Engineer: Which surface of the target, a PilZ domain-containing protein, does this minibinder cover?

Analyst: A long, mostly helical face, where leucines and other nonpolar side chains lie among polar ones. The binder rests its first and third helices against it. All structures and outcomes here are model predictions, untested by experiment.

Engineer: The target sequence is MLEQEFFTVYHKLIANIELMSCKFLLPSITQFESEIPTPFSVINQFSQLDKFNHQARLELQNKNLNHTLELLENQNSKLNLLLTFILSQQDQEQYRHSTLSFGASQFSYVSEDKLKVNTIVRVKLFLEHPPSAIYSYGEIINCKKMEQNWIVTVKYRLLQDCDQDLLIKAALYQQKKLLRQRSSNQEQ

The starting binder, our current lead, is DDDDDEIEIIKIQLMKMIRVLYLLIKELKKHGPSDETESMIKALAELYRELKDGDLDKEDLKDFVGQLYKILMALVEGFIKLFAEDEDEDEDE

Predicted starting complex, target first:
Amino acid sequence: MLEQEFFTVYHKLIANIELMSCKFLLPSITQFESEIPTPFSVINQFSQLDKFNHQARLELQNKNLNHTLELLENQNSKLNLLLTFILSQQDQEQYRHSTLSFGASQFSYVSEDKLKVNTIVRVKLFLEHPPSAIYSYGEIINCKKMEQNWIVTVKYRLLQDCDQDLLIKAALYQQKKLLRQRSSNQEQ
Amino acid sequence: DDDDDEIEIIKIQLMKMIRVLYLLIKELKKHGPSDETESMIKALAELYRELKDGDLDKEDLKDFVGQLYKILMALVEGFIKLFAEDEDEDEDE
């Protein structure tokens, strides 16, 4: 069996990083899945629904049910606003950090304090492309001093497969965007 | 024919929306069960059963969209009230 490390990209995402006590034990997979807050569980399903609704709208335009589909799309928009509102309540200021880099296997961030390697962290990542949110448990695997701060690397320990796919897509999007920006900025 | 295709497309979308609404109602219920949340759950379960098993025409689908709108707006009010109550309290800590 091969366990592949995925690449990381330097990009700032909003993250909530909650340090768990040294006595904390990772939940079982069943417990982990049951504790995922509802907005994290459904946001991706709803985003994919919007894509298919657009295609259905184009196919049903000028037919008897096009008005009904339009009303349903309006309701989907209101549901999306509700989901976004609920998701914003999951971002807790006391745990808020910004990533330095992220990928599908791990992420890094800057901490003002030295943190103990092997500490378990509860992680919420708020992705931009595609718009989504990730709930995970990770482990601090590295903490290196950099000037006055510490660069902390967190490896995901409990992460849903669908969320790993989202992280791959998000990292590829940012890598492609970064390479385009370098090409544009080379002409200083 | 073409009408049956239209009904099936919208039926699938309604069933997906019902599933999302059901999960959100269960989340709201965790913060305090009420007769309203139990009523919304029962209404969604009946709508889902009829969408899955029923022989629906276009007027049925329009009625279902209307019923889902009422549930959605009640759910919006429930969550806004829940989080507004947290904001109105003096969070000294």

What does D3N+F83V do?

Analyst: Binder D3 grazes target N64, while F83, on the third helix, rests against target F85, I86 and Q89. The variant comes out behind in the prediction, with no reliable placement on the target. Valine may be too short for that patch, though D3N could also matter.

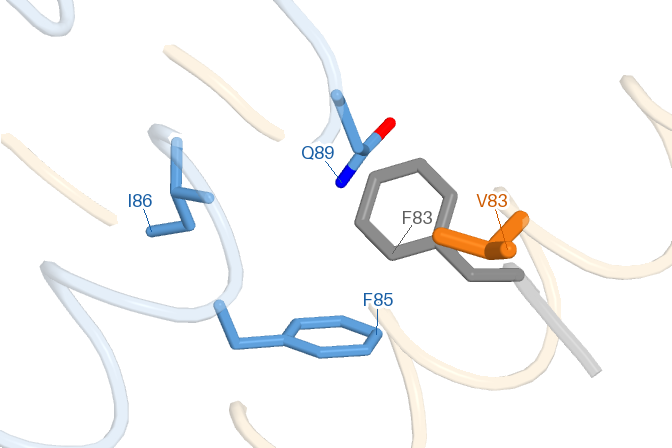
F83V beside target F85, I86 and Q89, with the old side chain gray, the new one orange and target residues blue. Dashes in these pictures mark polar contacts in a single prediction; the description keeps to bonds found in a majority of the models.

Engineer: And D2A+K16I?

Analyst: On the first helix, D2 brushes target K63 and K16 lies against target L49. The prediction is about level. Both replacements keep those contacts, suggesting neither charge is essential, although binder K62 leaves target T68.

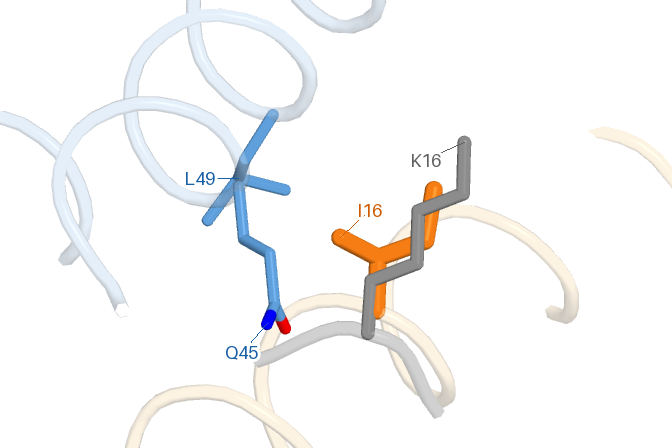
K16I with target Q45 and L49.

Engineer: What about E6L+L14I+V20I+L23F?

Analyst: Along the first helix, E6 meets target L60, K63 and L65, L14 skims target L72, V20 touches target L79, and L23 touches target V42. This combination falls behind. Its pose is uncertain, so the contacts cannot say which edit is responsible.

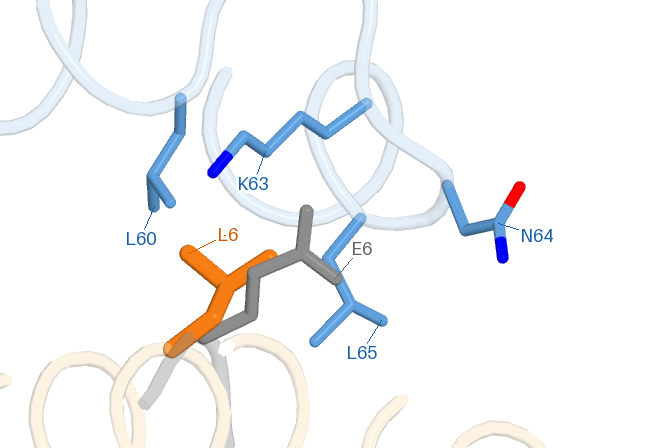
E6L, laid onto the earlier design's pose, with target L60, K63, N64 and L65.

Engineer: How does Q13Y fare?

Analyst: Q13, midway along the first helix, contacts target N53 and L72. The variant comes out far ahead in the prediction and becomes the current lead. Tyrosine keeps those neighbours, reaches target L49, F52 and L69, and hydrogen-bonds to target N53. Its ring probably fills a nonpolar hollow while still offering a polar group.

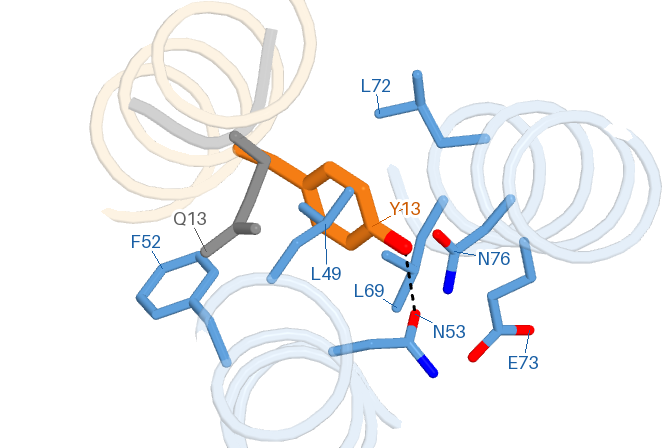
Q13Y among target L49, F52, N53, L69 and L72.

Engineer: What happens with D3Y+Y69F?

Analyst: In the current lead, D3 hydrogen-bonds to target N64. Y69, on the third helix, lies against target Q75 and K78, hydrogen-bonding to the latter. The variant roughly ties. Both new rings pack against the same partners without those bonds, which therefore seem dispensable.

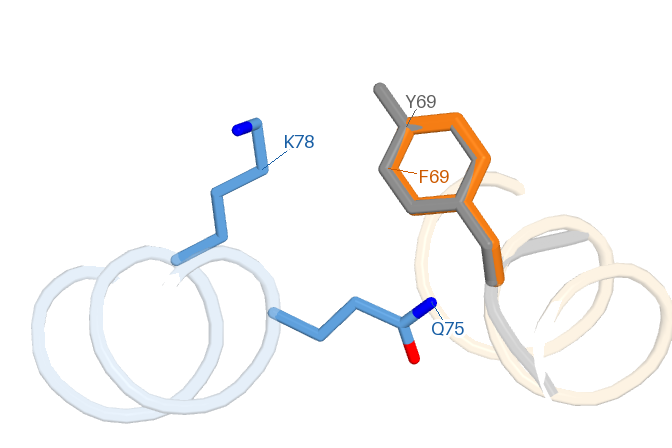
Y69F next to target Q75 and K78.

Engineer: And Y13F+K58N+F79L+F83M?

Analyst: Y13 occupies its hollow. On the third helix, K58 touches target L65, F79 touches target L82 and I86, and F83 covers target F85, I86 and Q89. The prediction puts this far behind, without a dependable pose. Losing the tyrosine hydroxyl or the other rings could hurt, but these effects cannot be separated.

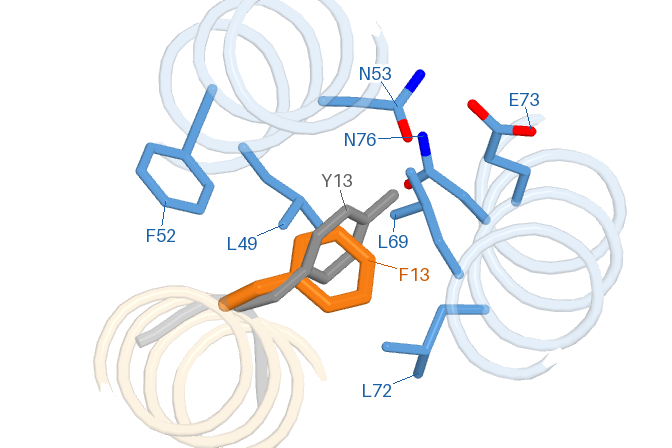
Y13F, laid onto the earlier design's pose, with target L49, F52, N53, L69 and L72.

Engineer: What of E6I+I10V+R19W+L61M?

Analyst: E6 hydrogen-bonds to the backbone of target N64 and L65, and I10 nestles among target L60, L65, T68, L69 and L72. R19 and L61 only graze target Q45 and L65, respectively. The variant trails by a wide margin, and its placement is unresolved. Isoleucine cannot make those side-chain hydrogen bonds and valine offers less bulk; either might contribute.

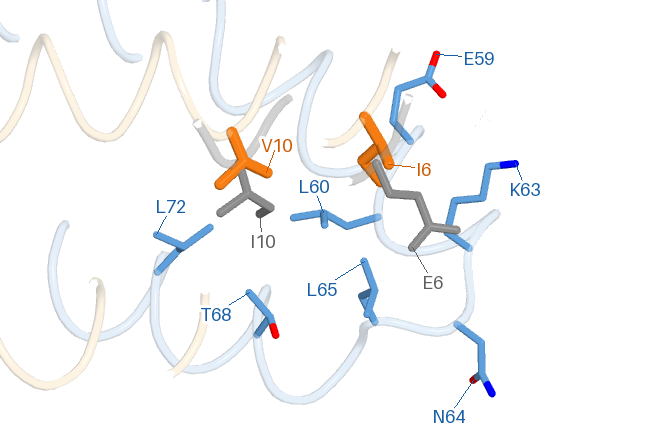
E6I and I10V near target L60, N64, L65, T68 and L72.

Engineer: How about E6D+E27Y?

Analyst: E6 holds that same target backbone, while E27, at the first helix's other end, hydrogen-bonds to target T38. The pair comes out ahead and joins Q13Y in the current lead. The shorter D6 bonds to the backbone of target loop residues Q61 and N62. Y27 packs against target T38 and P39 and hydrogen-bonds to target Q90. Both ends of the helix may be better anchored, though neither edit is isolated.

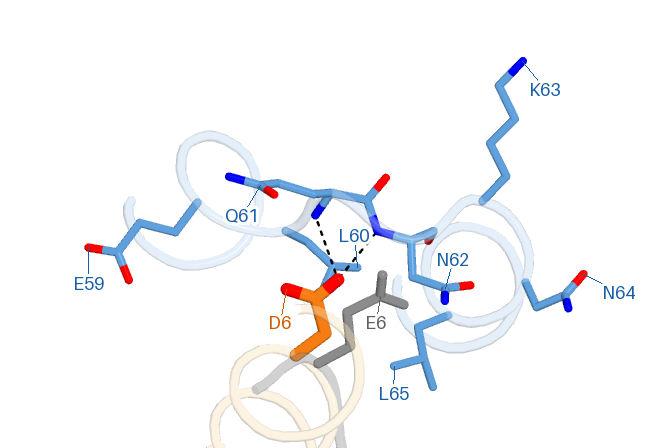
E6D beside the target stretch from E59 to L65.

Engineer: What does D3Q+L24V+Y27W+K58L give?

Analyst: D3 now hydrogen-bonds to target N62, L24 contacts target V42 and L83, Y27 links target T38 and P39 with Q90, and K58 touches target L65. The result lands far behind. Q3 has no lasting contact, V24 hardly reaches the target, and L58 keeps its partner. W27 gains target I86 and Q89 but loses the hydrogen bond. Binder I10 and Y13 also shed leucine contacts, suggesting a looser fit along the helix.

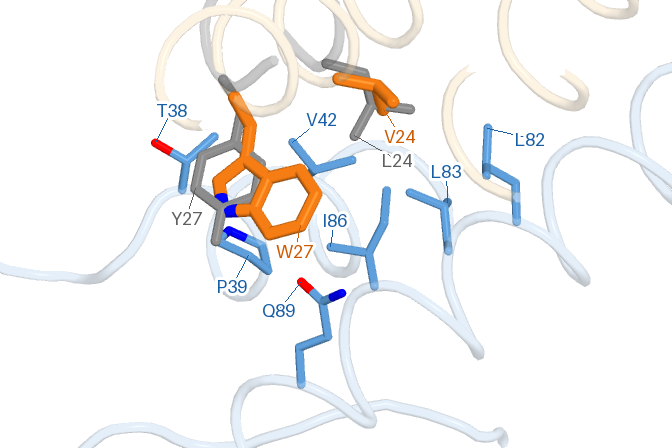
Y27W and L24V with target T38, P39, V42, L83, I86 and Q89.

Engineer: And L23K alone?

Analyst: L23 sits against target V42. The prediction hardly moves. Lysine keeps that contact and adds target Q45, its long carbon chain probably standing in for leucine.

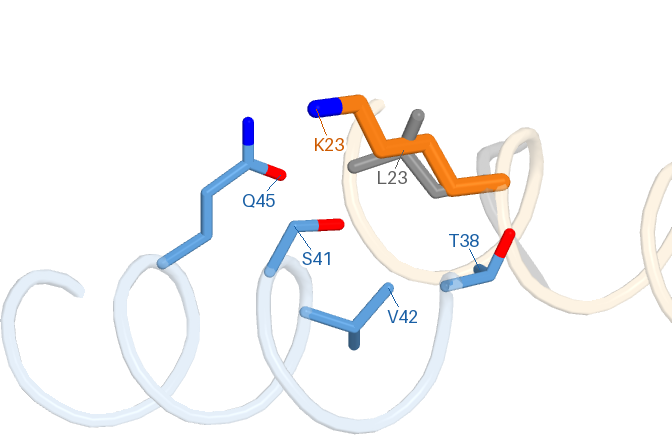
L23K near target V42 and Q45.

Engineer: What about D3V+Y27K?

Analyst: D3 bonds to target N62, and Y27 covers target T38 and P39 while bonding to Q90. This variant finishes far behind, with no trustworthy pose. It removes a hydrogen-bonding side chain at one end and a ring at the other, and either loss might unsettle the helix.

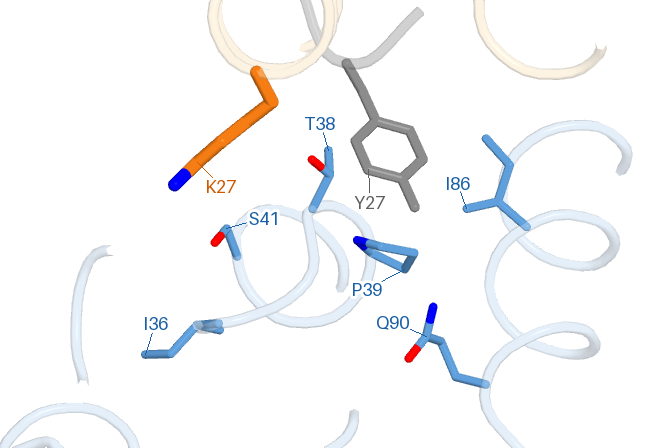
Y27K with target T38, P39, I86 and Q90.

Engineer: How does I12R+K16M+V20I+K62H compare?

Analyst: I12 and K16 both touch target F52, V20 meets target Q45 and L79, and K62 brushes target H67 and T68. The variant comes out ahead, and all its edits enter the current lead. M16 adds target Q48 and L49, and I20 adds target F46 and L49. R12 stays on target F52, while H62 remains marginal. Fuller nonpolar packing is a plausible reason, but the credit belongs to the set.

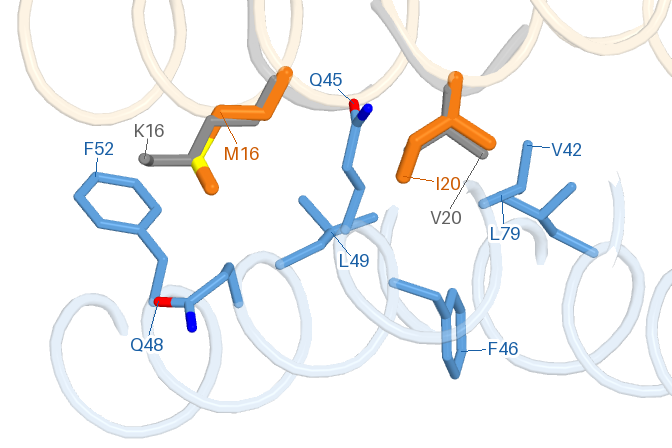
V20I and K16M against target Q45, F46, Q48, L49, F52 and L79.

Engineer: What does Y13D do?

Analyst: Y13 contacts target L49, F52, L69 and L72 and hydrogen-bonds to target N53. The edit falls behind in the prediction. Aspartate touches only target N53, and binder I9 and R12 lose target F52. A short, charged side chain seems poorly suited to this largely nonpolar hollow.

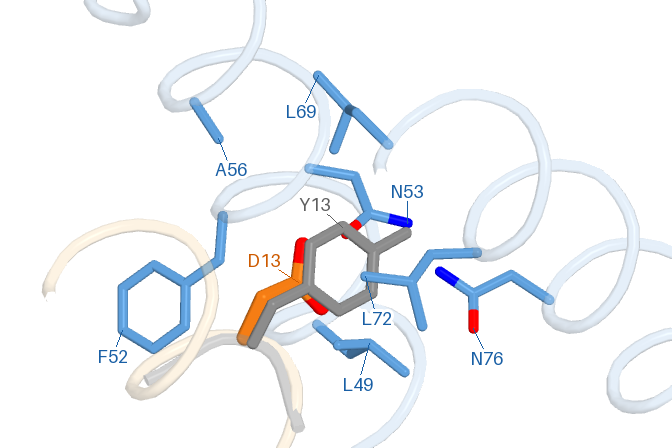
Y13D among target L49, F52, N53, L69 and L72.

Engineer: And Y13L+L21Y?

Analyst: Y13 has those same partners, and L21 skims target L79. The variant stays about even with the current lead. L13 retains target F52, N53 and L72, while Y21 packs against target L79 and hydrogen-bonds to target Q75. Leucine may fill enough of the hollow, or Y21 may make up a deficit.

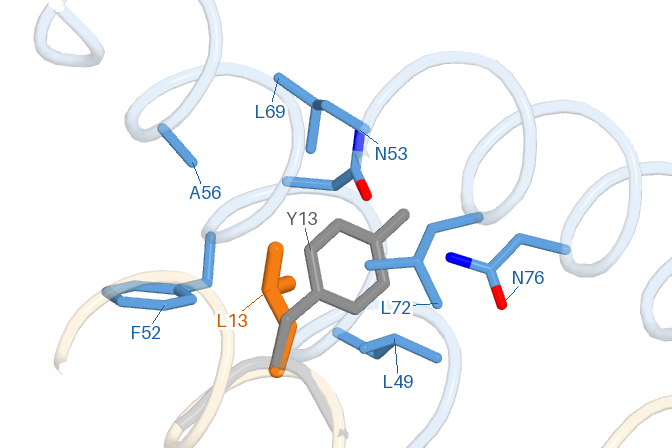
Y13L with target L49, F52, N53, L69 and L72.

Engineer: What happens with D2S+Y69E?

Analyst: D2 grazes target Q61, and Y69 rests on target Q75 and K78. There is little change in the prediction. S2 remains peripheral, and E69 keeps target Q75 and forms a salt bridge with target K78. That pairing may simply offset the lost ring.

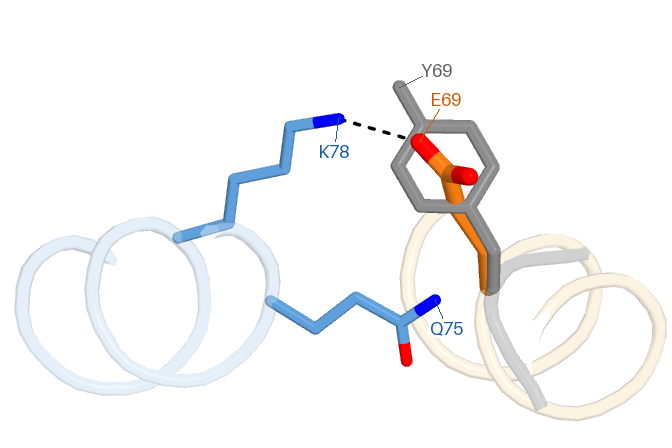
Y69E beside target Q75 and K78.

Engineer: How about Y69E+F83Y?

Analyst: Y69 lies on target Q75 and K78, and F83 on target F85 and Q89. The two designs come out about level. The salt bridge appears again, and Y83 keeps the phenylalanine's partners, so there seems to be room for a hydroxyl.

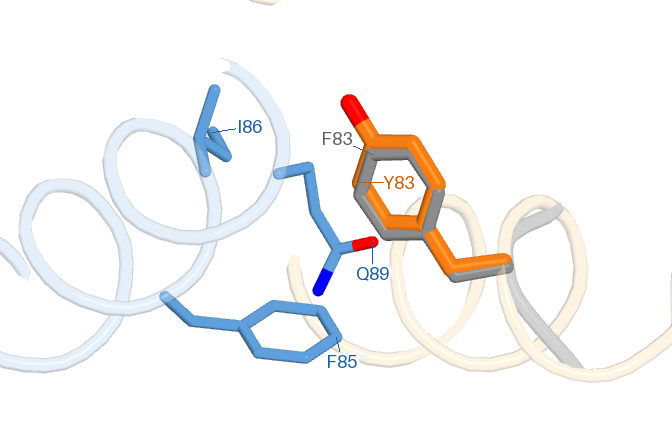
F83Y with target F85, I86 and Q89.

Engineer: And Y69K?

Analyst: It replaces the same ring against target Q75 and K78. The variant is neither ahead nor behind. K69 touches target Q75 and sits near the like charge of target K78. Since either charge is tolerated, this position is probably exposed enough for water to screen it.

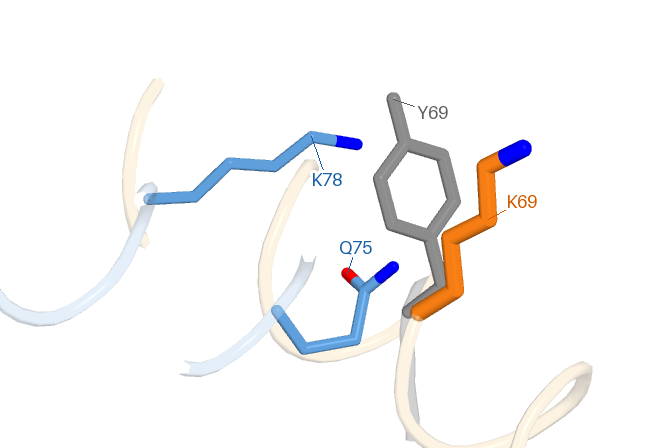
Y69K next to target Q75 and K78.

Engineer: What does Y13H+L24V do?

Analyst: Y13 fills the hollow by target N53, and L24 contacts target V42 and L83. The pair comes out behind. H13 keeps most neighbours but loses target L69, and hydrogen-bonds to target N76 instead of N53. V24 makes only glancing contact. Both side chains shrink, so reduced packing at either site could explain it.

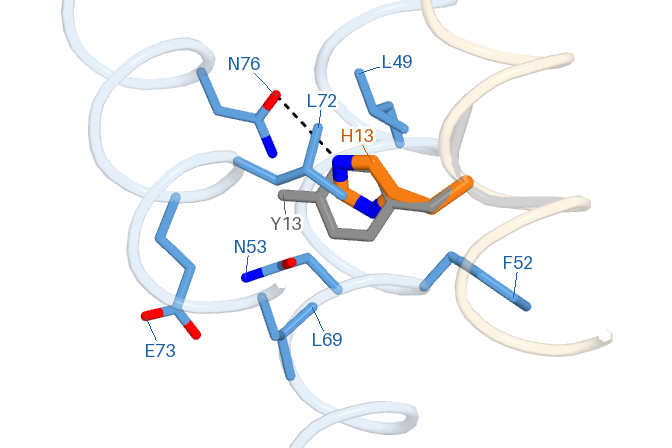
Y13H among target L49, F52, N53, L69, L72 and N76.

Engineer: Which design is best overall?

Analyst: The one carrying E6D+I12R+Q13Y+K16M+V20I+E27Y+K62H. It comes out far ahead of the start, with a confidently predicted interface.

Its sequence is DDDDDDIEIIKRYLMMMIRILYLLIKYLKKHGPSDETESMIKALAELYRELKDGDLDKEDLHDFVGQLYKILMALVEGFIKLFAEDEDEDEDE

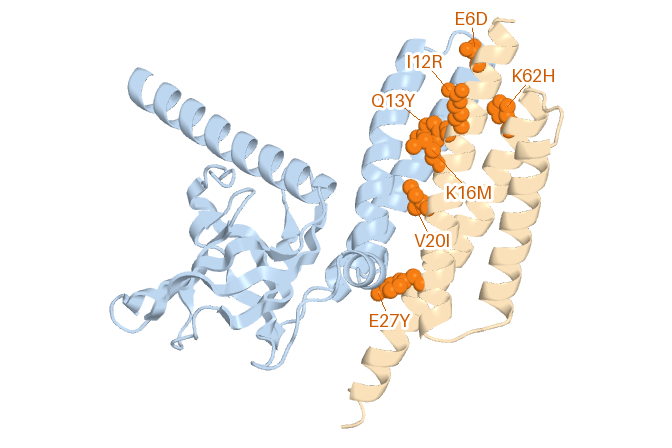
The final complex, with the target pale blue, the binder pale orange and side chains that differ from the start as orange spheres.

Engineer: So what does this target want from a binder?

Analyst: The predictions most clearly favor tyrosine at binder position 13, packed among target L49, F52, L69 and L72 and bonded to target N53. Leucine is tolerated there alongside L21Y, whereas glutamine and aspartate fare worse. Around it, the favored design lays nonpolar I9, I10, M16, I20 and L24 along the target's helices. At the ends of that binder helix, D3 and D6 hydrogen-bond to the target loop and Y27 to target Q90. On the third helix, L72, L75, V76, F79 and an aromatic residue at 83 cover the target from Q75 to Q89. Much of this support comes from contacts and combined edits, so it is less certain.

Binder positions 23 and 69 accept varied chemistry, and a salt bridge from 69 brings no predicted gain. The predictions argue against a short, charged residue at 13. More tentatively, they discourage nonpolar replacements at 6, giving up Y27, and shrinking the side chains at 10, 24, 79 or 83.